# Mutations in a minibinder against beta-hydroxyacyl-ACP dehydratase

The target is beta-hydroxyacyl-ACP dehydratase from the Telluria group, or possibly one domain of it.

Target sequence: MSERAVTLPGEALHFAPGAPYYDGHFEGNPITPAIAQIGACLARLAPYAADLGRSARPLAARFYAVIAPGDTIFLTWKLGQDGAVEAALYRSEQLCSRITFELADAGGGL

Starting binder sequence: NELEIDFEKMFKHLKAYIKTQRKNEKMVENLLDIIIFFVKQVKKNKEDLKPYKKELKKVTKEYEKSDDKEIRKLVKEALELLDQ

Predicted complex (target, then binder):
């Protein structure tokens, strides 16, 4: 079992102002939806989980500050001992959200 | 501190997300996982699932006959949660 200190490096995320999930439902104060944040994190975590023979599934999300379209968001990761993975989304030094995922067995596939 | 979740607003956004992802076969697993997550959060927070149930079942059932075994597993899980 490789114990590569599995580093999911932090990276910048941008939630584009013209993205479809802002379409027609925000009246001048657009807010990046929780669903979009979870989806963005999943898109980055899923390949990593697949390399381990696992699938990533969201477990919980907590939101502390609103993310507006166009904000520069820095995504960071923390790996737990029980197969949990936590994404934290920051605007500068402000924590905006934390989303917890589990890495579940993908049914024994290679 | 922590912002409260407005499940009606979250559901509105989930519908928009579904609409954008329904044609993307690579994203169907993620989409179903997000539906399952939403249903679990509504239940965990002791909120009423009734306003969301019919539409989420309809969307989930579109994938019942997928050739992908993992997608069929997720469909089964989602429908079981929605029927509780």
């Amino acid at each position: 079992m490789s114990e590569r200190a599995v580093t999911l490096p932090g990276e910048a995320l941008h939630f584009a102002p013209g993205a479809p999930y802002y379409d027609g439902h925000f009246e001048g104060n657009p807010i990046t939806p929780a669903i979009a944040q979870i989806g963005a994190c999943l898109a980055r975590l899923a390949p990593y989980a697949a390399d381990l023979g696992r699938s990533a599934r969201p477990l919980a999300a907590r939101f502390y500050a609103v993310i507006a379209p166009g904000d520069t968001i820095f995504l960071t990761w923390k790996l737990g001992q029980d197969g949990a993975v936590e994404a934290a989304l920051y605007r500068s030094e402000q924590l905006c959200s934390r989303i917890t995922f589990e890495l579940a067995d993908a049914g024994g596939g290679l | 501190n922590e912002l409260e979740i407005d499940f009606e607003k979250m559901f509105k956004h989930l519908k928009a997300y579904i609409k954008t992802q329904r044609k993307n076969e690579k994203m169907v697993e993620n989409l179903l996982d997000i539906i399952i997550f939403f249903v679990k959060q509504v239940k965990k927070n002791k909120e009423d699932l009734k306003p969301y149930k019919k539409e989420l079942k309809k969307v989930t059932k579109e994938y019942e006959k997928s050739d992908d075994k993992e997608i069929r597993k997720l469909v089964k899980e989602a429908l079981e949660l929605l029927d509780q």

All structures and outcomes here are computed predictions, and none has been tested by experiment.

1. Next to the starting design, which is the first baseline, the K12L+I34F+F37L+L74M mutant is predicted to bind far worse. In the baseline, binder helix 2 sets I34 against target I35 and L42, and F37 against target I38, P58, L59 and A60, while binder K12 and L74 make only glancing contact. The mutant cannot be placed reliably on the target. A disturbed hydrophobic fit is plausible, but no single mutation can be blamed.

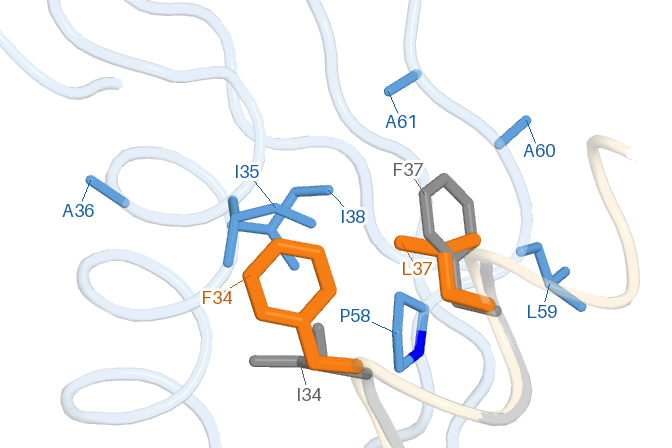
F37L and I34F overlaid on the baseline pose near target I35, I38 and P58, with old side chains gray, new ones orange and target residues blue. Throughout, dashed lines are the polar contacts of just the one model drawn; the text follows the consensus of the predictions, so the two can differ.

2. D33R makes the binder's predicted binding worse. Binder D33, in helix 2, forms a salt bridge with target R57, and the mutant has no dependable pose. Arginine reverses the charge, probably turning attraction into repulsion.

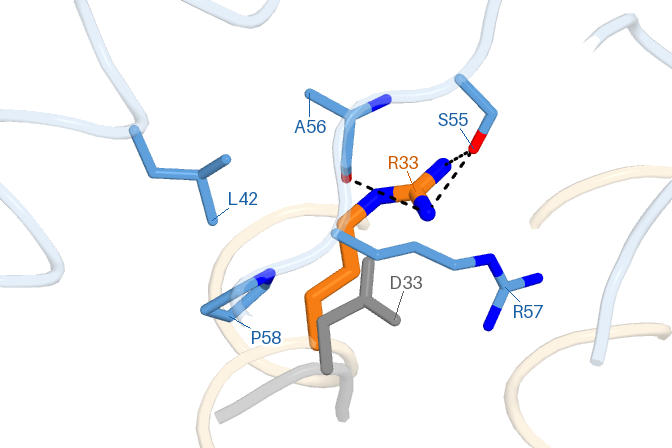
D33R with target L42, S55, A56, R57 and P58.

3. Put simply, D33E is predicted to make the binder stick far more tightly. Glutamate keeps the salt bridge to target R57 and also lies against that residue, probably helped by its extra methylene. Elsewhere, binder E2 gains a salt bridge to target R62, and binder E70 meets target A106. This mutant becomes the baseline.

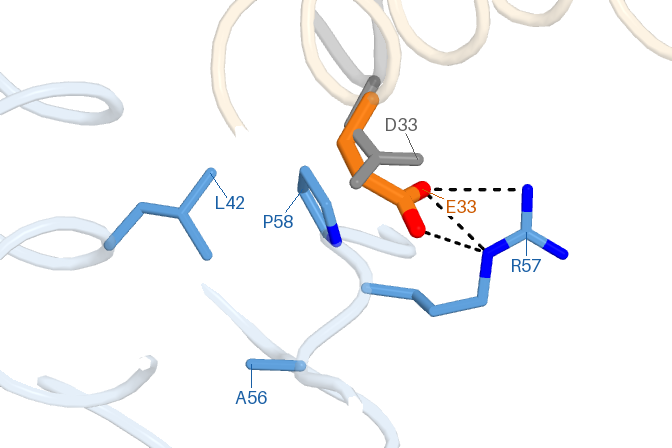
D33E with target L42, A56, R57 and P58.

4. Compared with the baseline, E33K+F37L is predicted to bind far worse. Lysine puts a positive charge where binder E33 pairs with target R57, and leucine removes the ring that covers target I38 and P58 through A60. Either change could explain why no reliable complex emerges.

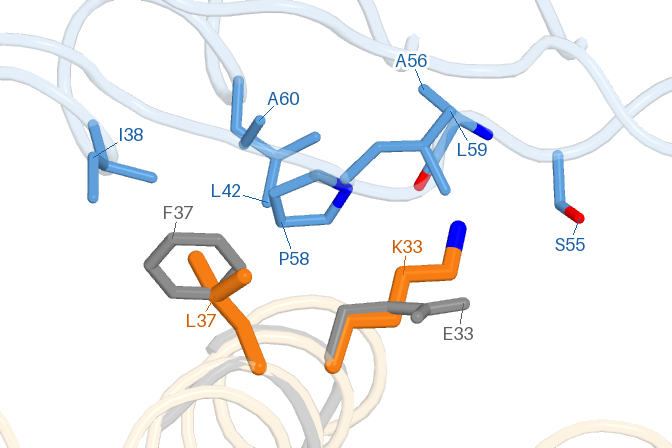
F37L and E33K overlaid on the baseline pose near target I38, L42 and P58.

5. E70F+K73L weakens the modelled binding. In binder helix 4, E70 contacts target A106 and hydrogen-bonds to the backbone of target G107. Phenylalanine rests on target S55 and A106 but loses that bond, while the new leucine makes firmer contact with target G107. The added nonpolar contact may not repay the lost polar one.

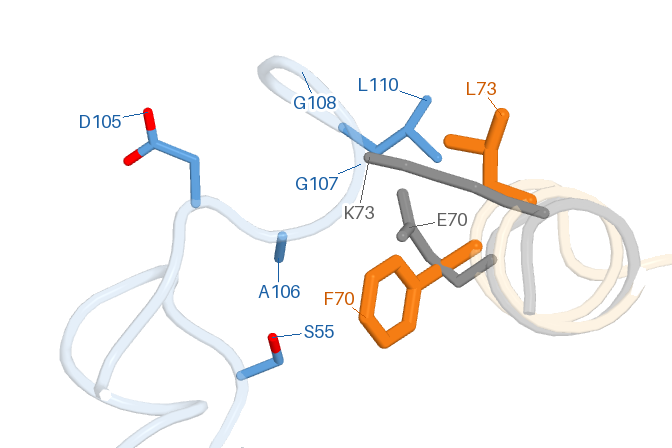
E70F and K73L with target S55, A106, G107 and G108.

6. With M10I+L14Y+Y17L+F37L, the binder is expected to stick far less tightly. Binder M10, L14 and Y17, all in helix 1, converge on target I35, and Y17 also reaches target G39. The mutant reshapes this whole cluster along with binder F37 and has no trustworthy pose, so the effects cannot be separated.

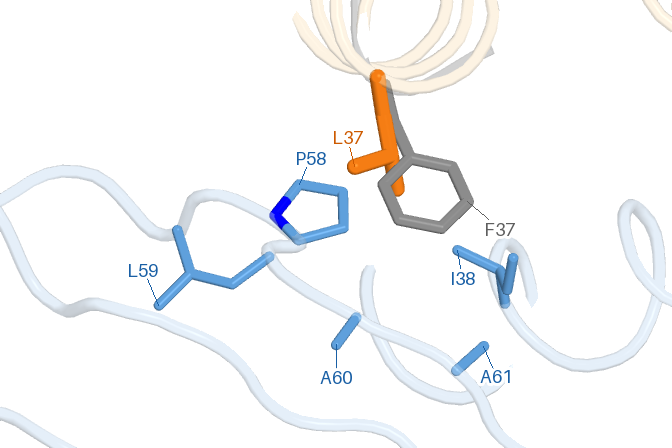
F37L overlaid on the baseline pose near target I38, P58, L59 and A60.

7. Against the baseline, the N30A+Q41I mutant binds far worse in the prediction. Binder N30, in helix 2, leans on target L42, which the shorter alanine only grazes. Binder Q41 brushes target L59, whereas isoleucine finds no lasting partner. These modest losses do not fully explain so large a drop.

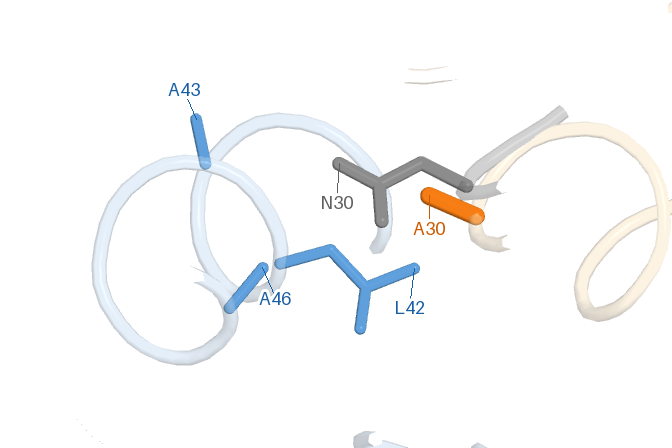
N30A with target L42, A43 and A46.

8. K12R+H13L+F37Y+Q41L makes the computed binding far worse. In the baseline, binder H13 sits against target P33, and binder K12 and Q41 touch the target lightly. Tyrosine adds a hydroxyl that may be hard to accommodate in the nonpolar patch under binder F37, but with several mutations and no reliable pose this is conjecture.

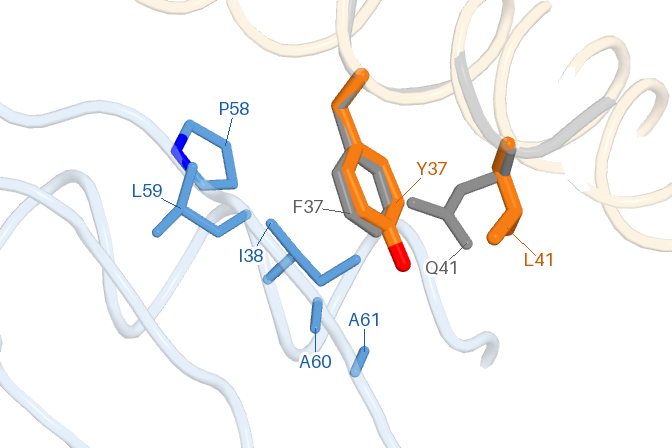
F37Y and Q41L overlaid on the baseline pose near target I38, P58, L59 and A60.

9. In short, N1D is predicted to leave the binder sticking about as before. Both side chains only skim target F63 and Y64, so the added charge at the binder's N terminus seems to matter little. The mutation is not kept.

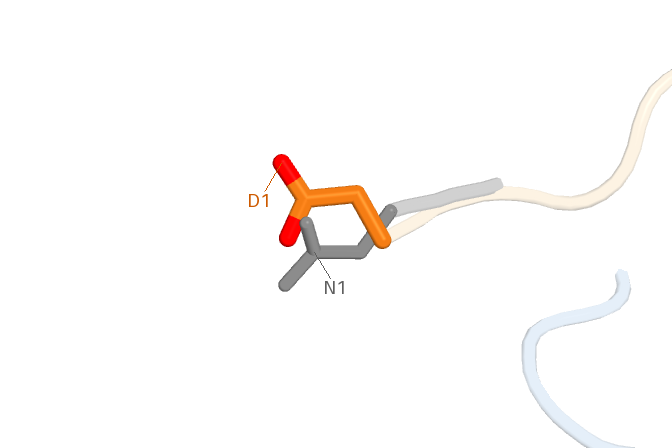
N1D, with no target residue near enough to be drawn.

10. Next to the baseline, the L3F mutant is predicted to bind about equally well. Binder L3, in the N-terminal loop, shares a backbone hydrogen bond with target F63 and lies along target F63, Y64 and A65. Phenylalanine keeps none of this, and binder E2 lets go of target R62 and Y64. New contacts from binder A16 to target P20 and binder M27 to target A43 may compensate. The baseline stays.

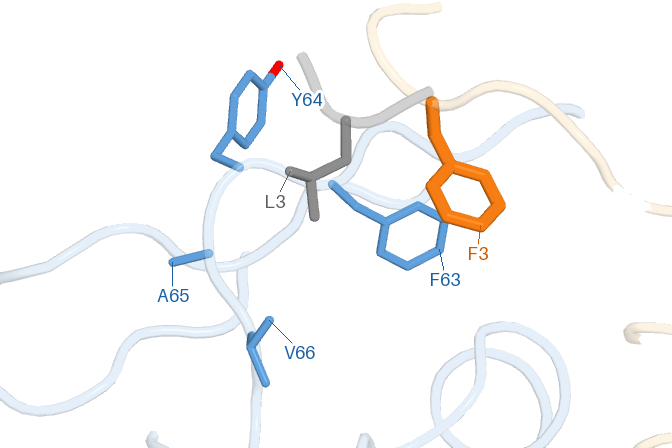
L3F with target F63, Y64, A65 and V66.

11. I34M+E70H improves the binder's predicted binding. Methionine keeps the contacts with target I35 and L42 and adds target I38, perhaps because a flexible chain follows this hydrophobic surface better. Histidine loses the hydrogen bond to target G107 and only brushes target S55 and A106. Binder H13 gains target I35, while the N-terminal loop loses its backbone bond to target F63 and its contacts with target Y64. Both mutations enter the baseline, their separate contributions unknown.

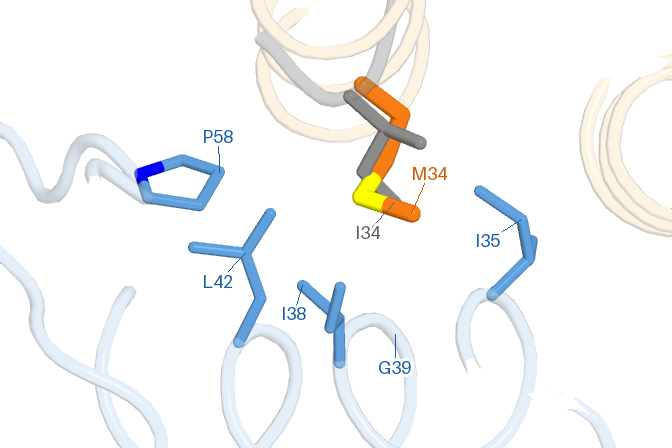
I34M with target I35, I38, G39, L42 and P58.

12. With E2D+L14M, the binder is expected to hold on about as tightly as before. Aspartate preserves the salt bridge to target R62 but no longer nestles against it, while methionine in helix 1 firms up a faint contact with target I35. The changes may offset each other, and neither is kept.

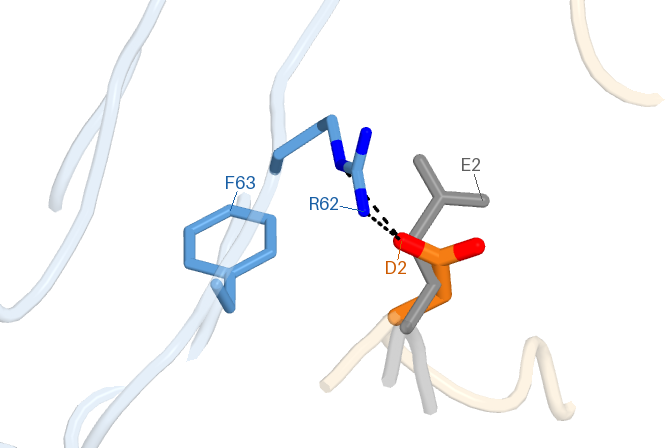
E2D with target R62 and F63.

13. Relative to the baseline, E2I+K12L+E33P+L74E is predicted to bind worse. Binder positions 2 and 33 still touch target R62 and R57, respectively, but both salt bridges vanish, a likely cost. Proline may also distort helix 2, where binder M34 loses target L42. The new E74 only grazes target S55 and R57, and binder position 12 has no stable contact either way.

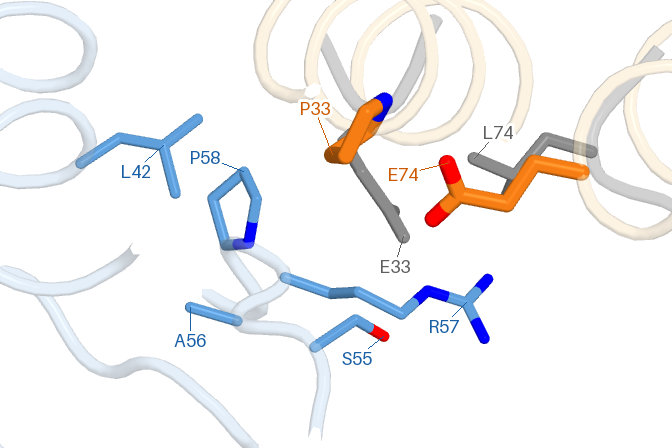
E33P and L74E with target L42, S55 and R57.

14. L3I+E4P strengthens the modelled binding. Binder L3 has no stable contact in this baseline, whereas isoleucine restores the backbone hydrogen bond to target F63 and the fit along target F63, Y64 and A65. Proline makes no lasting contact but may stiffen the loop in a suitable shape. Binder E2 regains target Y64 and binder L14 settles on target I35, although binder Y17 leaves target G39. The pair is carried forward.

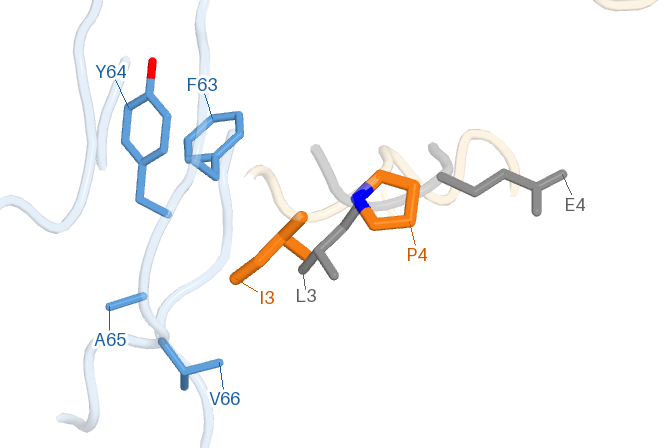
L3I and E4P with target F63, Y64, A65 and V66.

15. Put simply, A16I+T20E+I36L+V39I is predicted to make the binder stick more tightly. Two helix 1 positions that lacked stable contacts now engage: I16 meets target P20 and Y21, and E20 meets target P20. In binder helix 2, position 36 still skims target R57 and position 39 remains unengaged. Binder Y17 regains target G39, while binder M34 loses target L42. The wider helix 1 footprint is a plausible cause, though it is not isolated. All four mutations join the baseline.

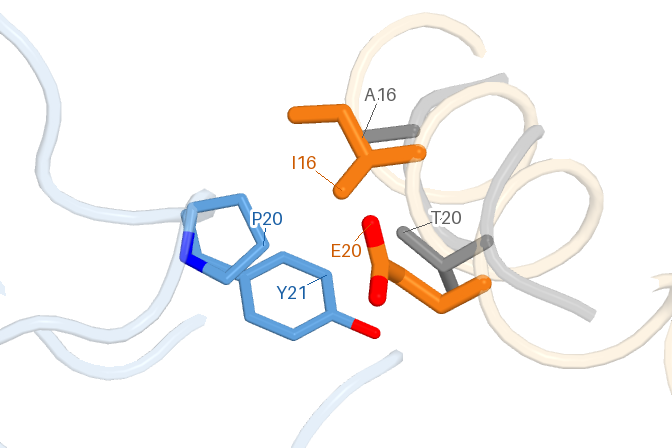
A16I and T20E with target P20 and Y21.

16. Compared with the baseline, E29K+F37Q+K40A+K69D binds far worse in the prediction. Binder E29 and K69 have little or no contact, and K40A removes a positive charge near target R57, which in principle should help. That leaves polar glutamine in place of the binder's F37 ring as the main suspect, but there is no reliable pose to confirm it.

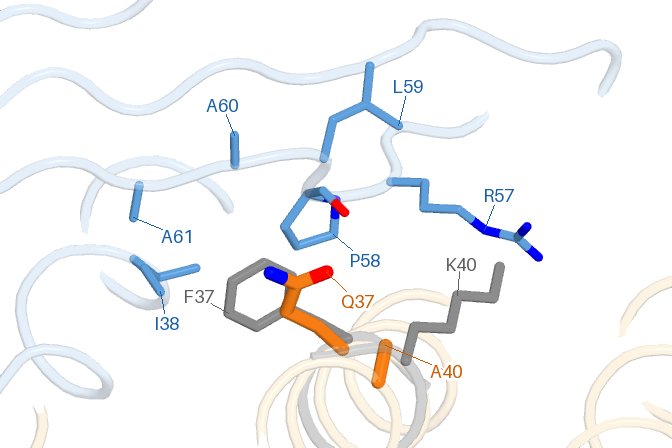
F37Q and K40A overlaid on the baseline pose near target I38, R57, P58 and L59.

17. E29T makes no appreciable difference to predicted binding. Binder E29, in helix 2, only brushes target S55, and threonine gives up this apparently dispensable contact. The baseline is unchanged.

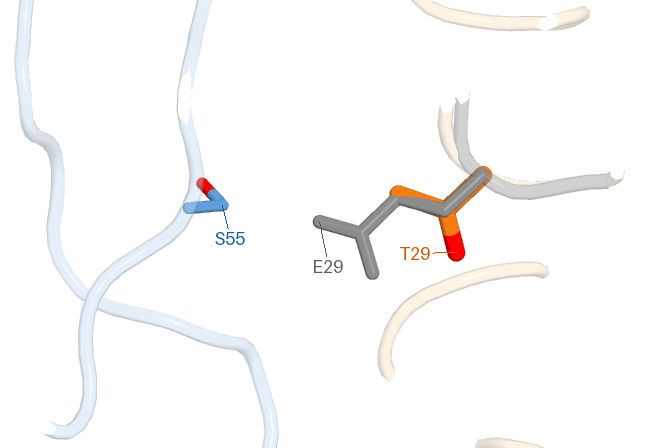
E29T with target S55.

18. With I5L+E29N+L36K+K69N, the binder is expected to stick much as before. Leucine at loop position 5 makes fuller contact with target F63, while lysine at position 36 brings a like charge near target R57, so a gain and a penalty may cancel. Neither asparagine holds a target contact. None of these mutations is kept.

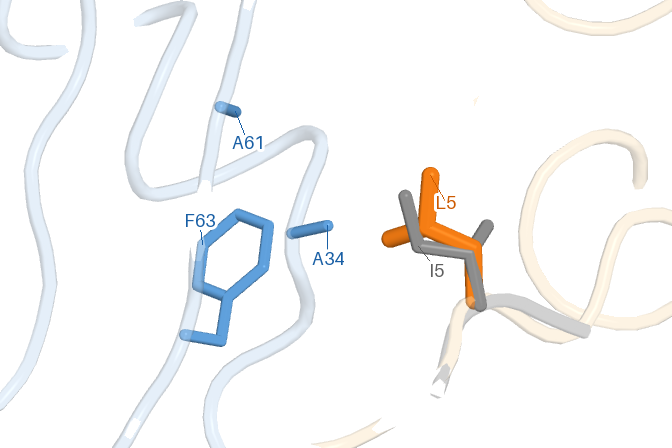
I5L with target A34, A61 and F63.

19. Next to the baseline, the K12T mutant is predicted to bind about equally well. Neither side chain at this helix 1 position engages the target consistently. Binder H13 loses target Y21 and binder H70 loses target A106 at no evident cost. The baseline stays.

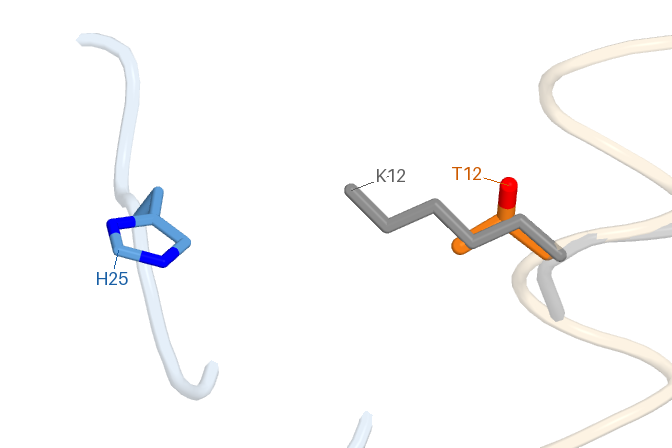
K12T with target H25.

The best design overall is mutant 15, which carries L3I+E4P+A16I+T20E+D33E+I34M+I36L+V39I+E70H. It is predicted to bind far better than the starting design, and its interface is modelled with confidence.

Final binder sequence: NEIPIDFEKMFKHLKIYIKEQRKNEKMVENLLEMILFFIKQVKKNKEDLKPYKKELKKVTKEYEKSDDKHIRKLVKEALELLDQ

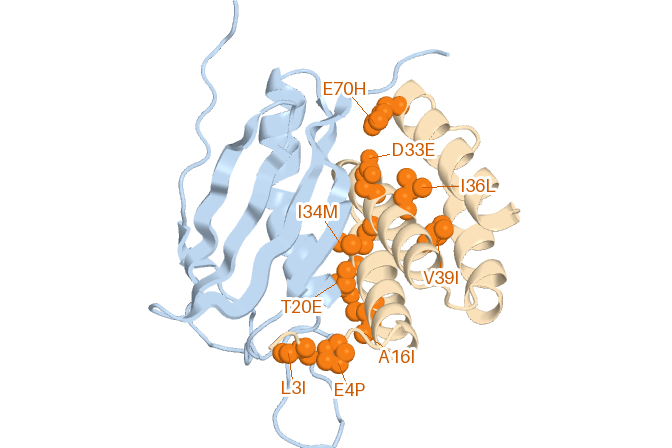
The whole final complex, with the target pale blue, the binder pale orange and side chains that differ from the start as orange spheres.

Against this target, the predictions favor a hydrophobic center flanked by acidic side chains. Binder M10, H13, L14, Y17 and M34 gather around target I35, and binder F37 covers target I38 and P58 through A60. Phenylalanine is the safest choice there: every mutant replacing it is predicted to bind far worse, although each also carries other mutations. The clearest single preference is for glutamate at binder position 33, facing target R57, where it does far better than aspartate. Binder E77 also pairs with target R57, and binder E2 with target R62.

At the edges, the favored combinations put isoleucine and proline at binder positions 3 and 4, with I3 bonded to the backbone of target F63, and larger side chains at positions 16 and 20 against target P20. Binder positions 1, 12 and 29 tolerate the single mutations tried. The predictions argue against a positive charge at binder position 33 and, on the evidence of combined mutations only, against proline there, replacing N30 and Q41 together with nonpolar residues, making positions 70 and 73 both hydrophobic, or reshaping several central hydrophobic side chains at once.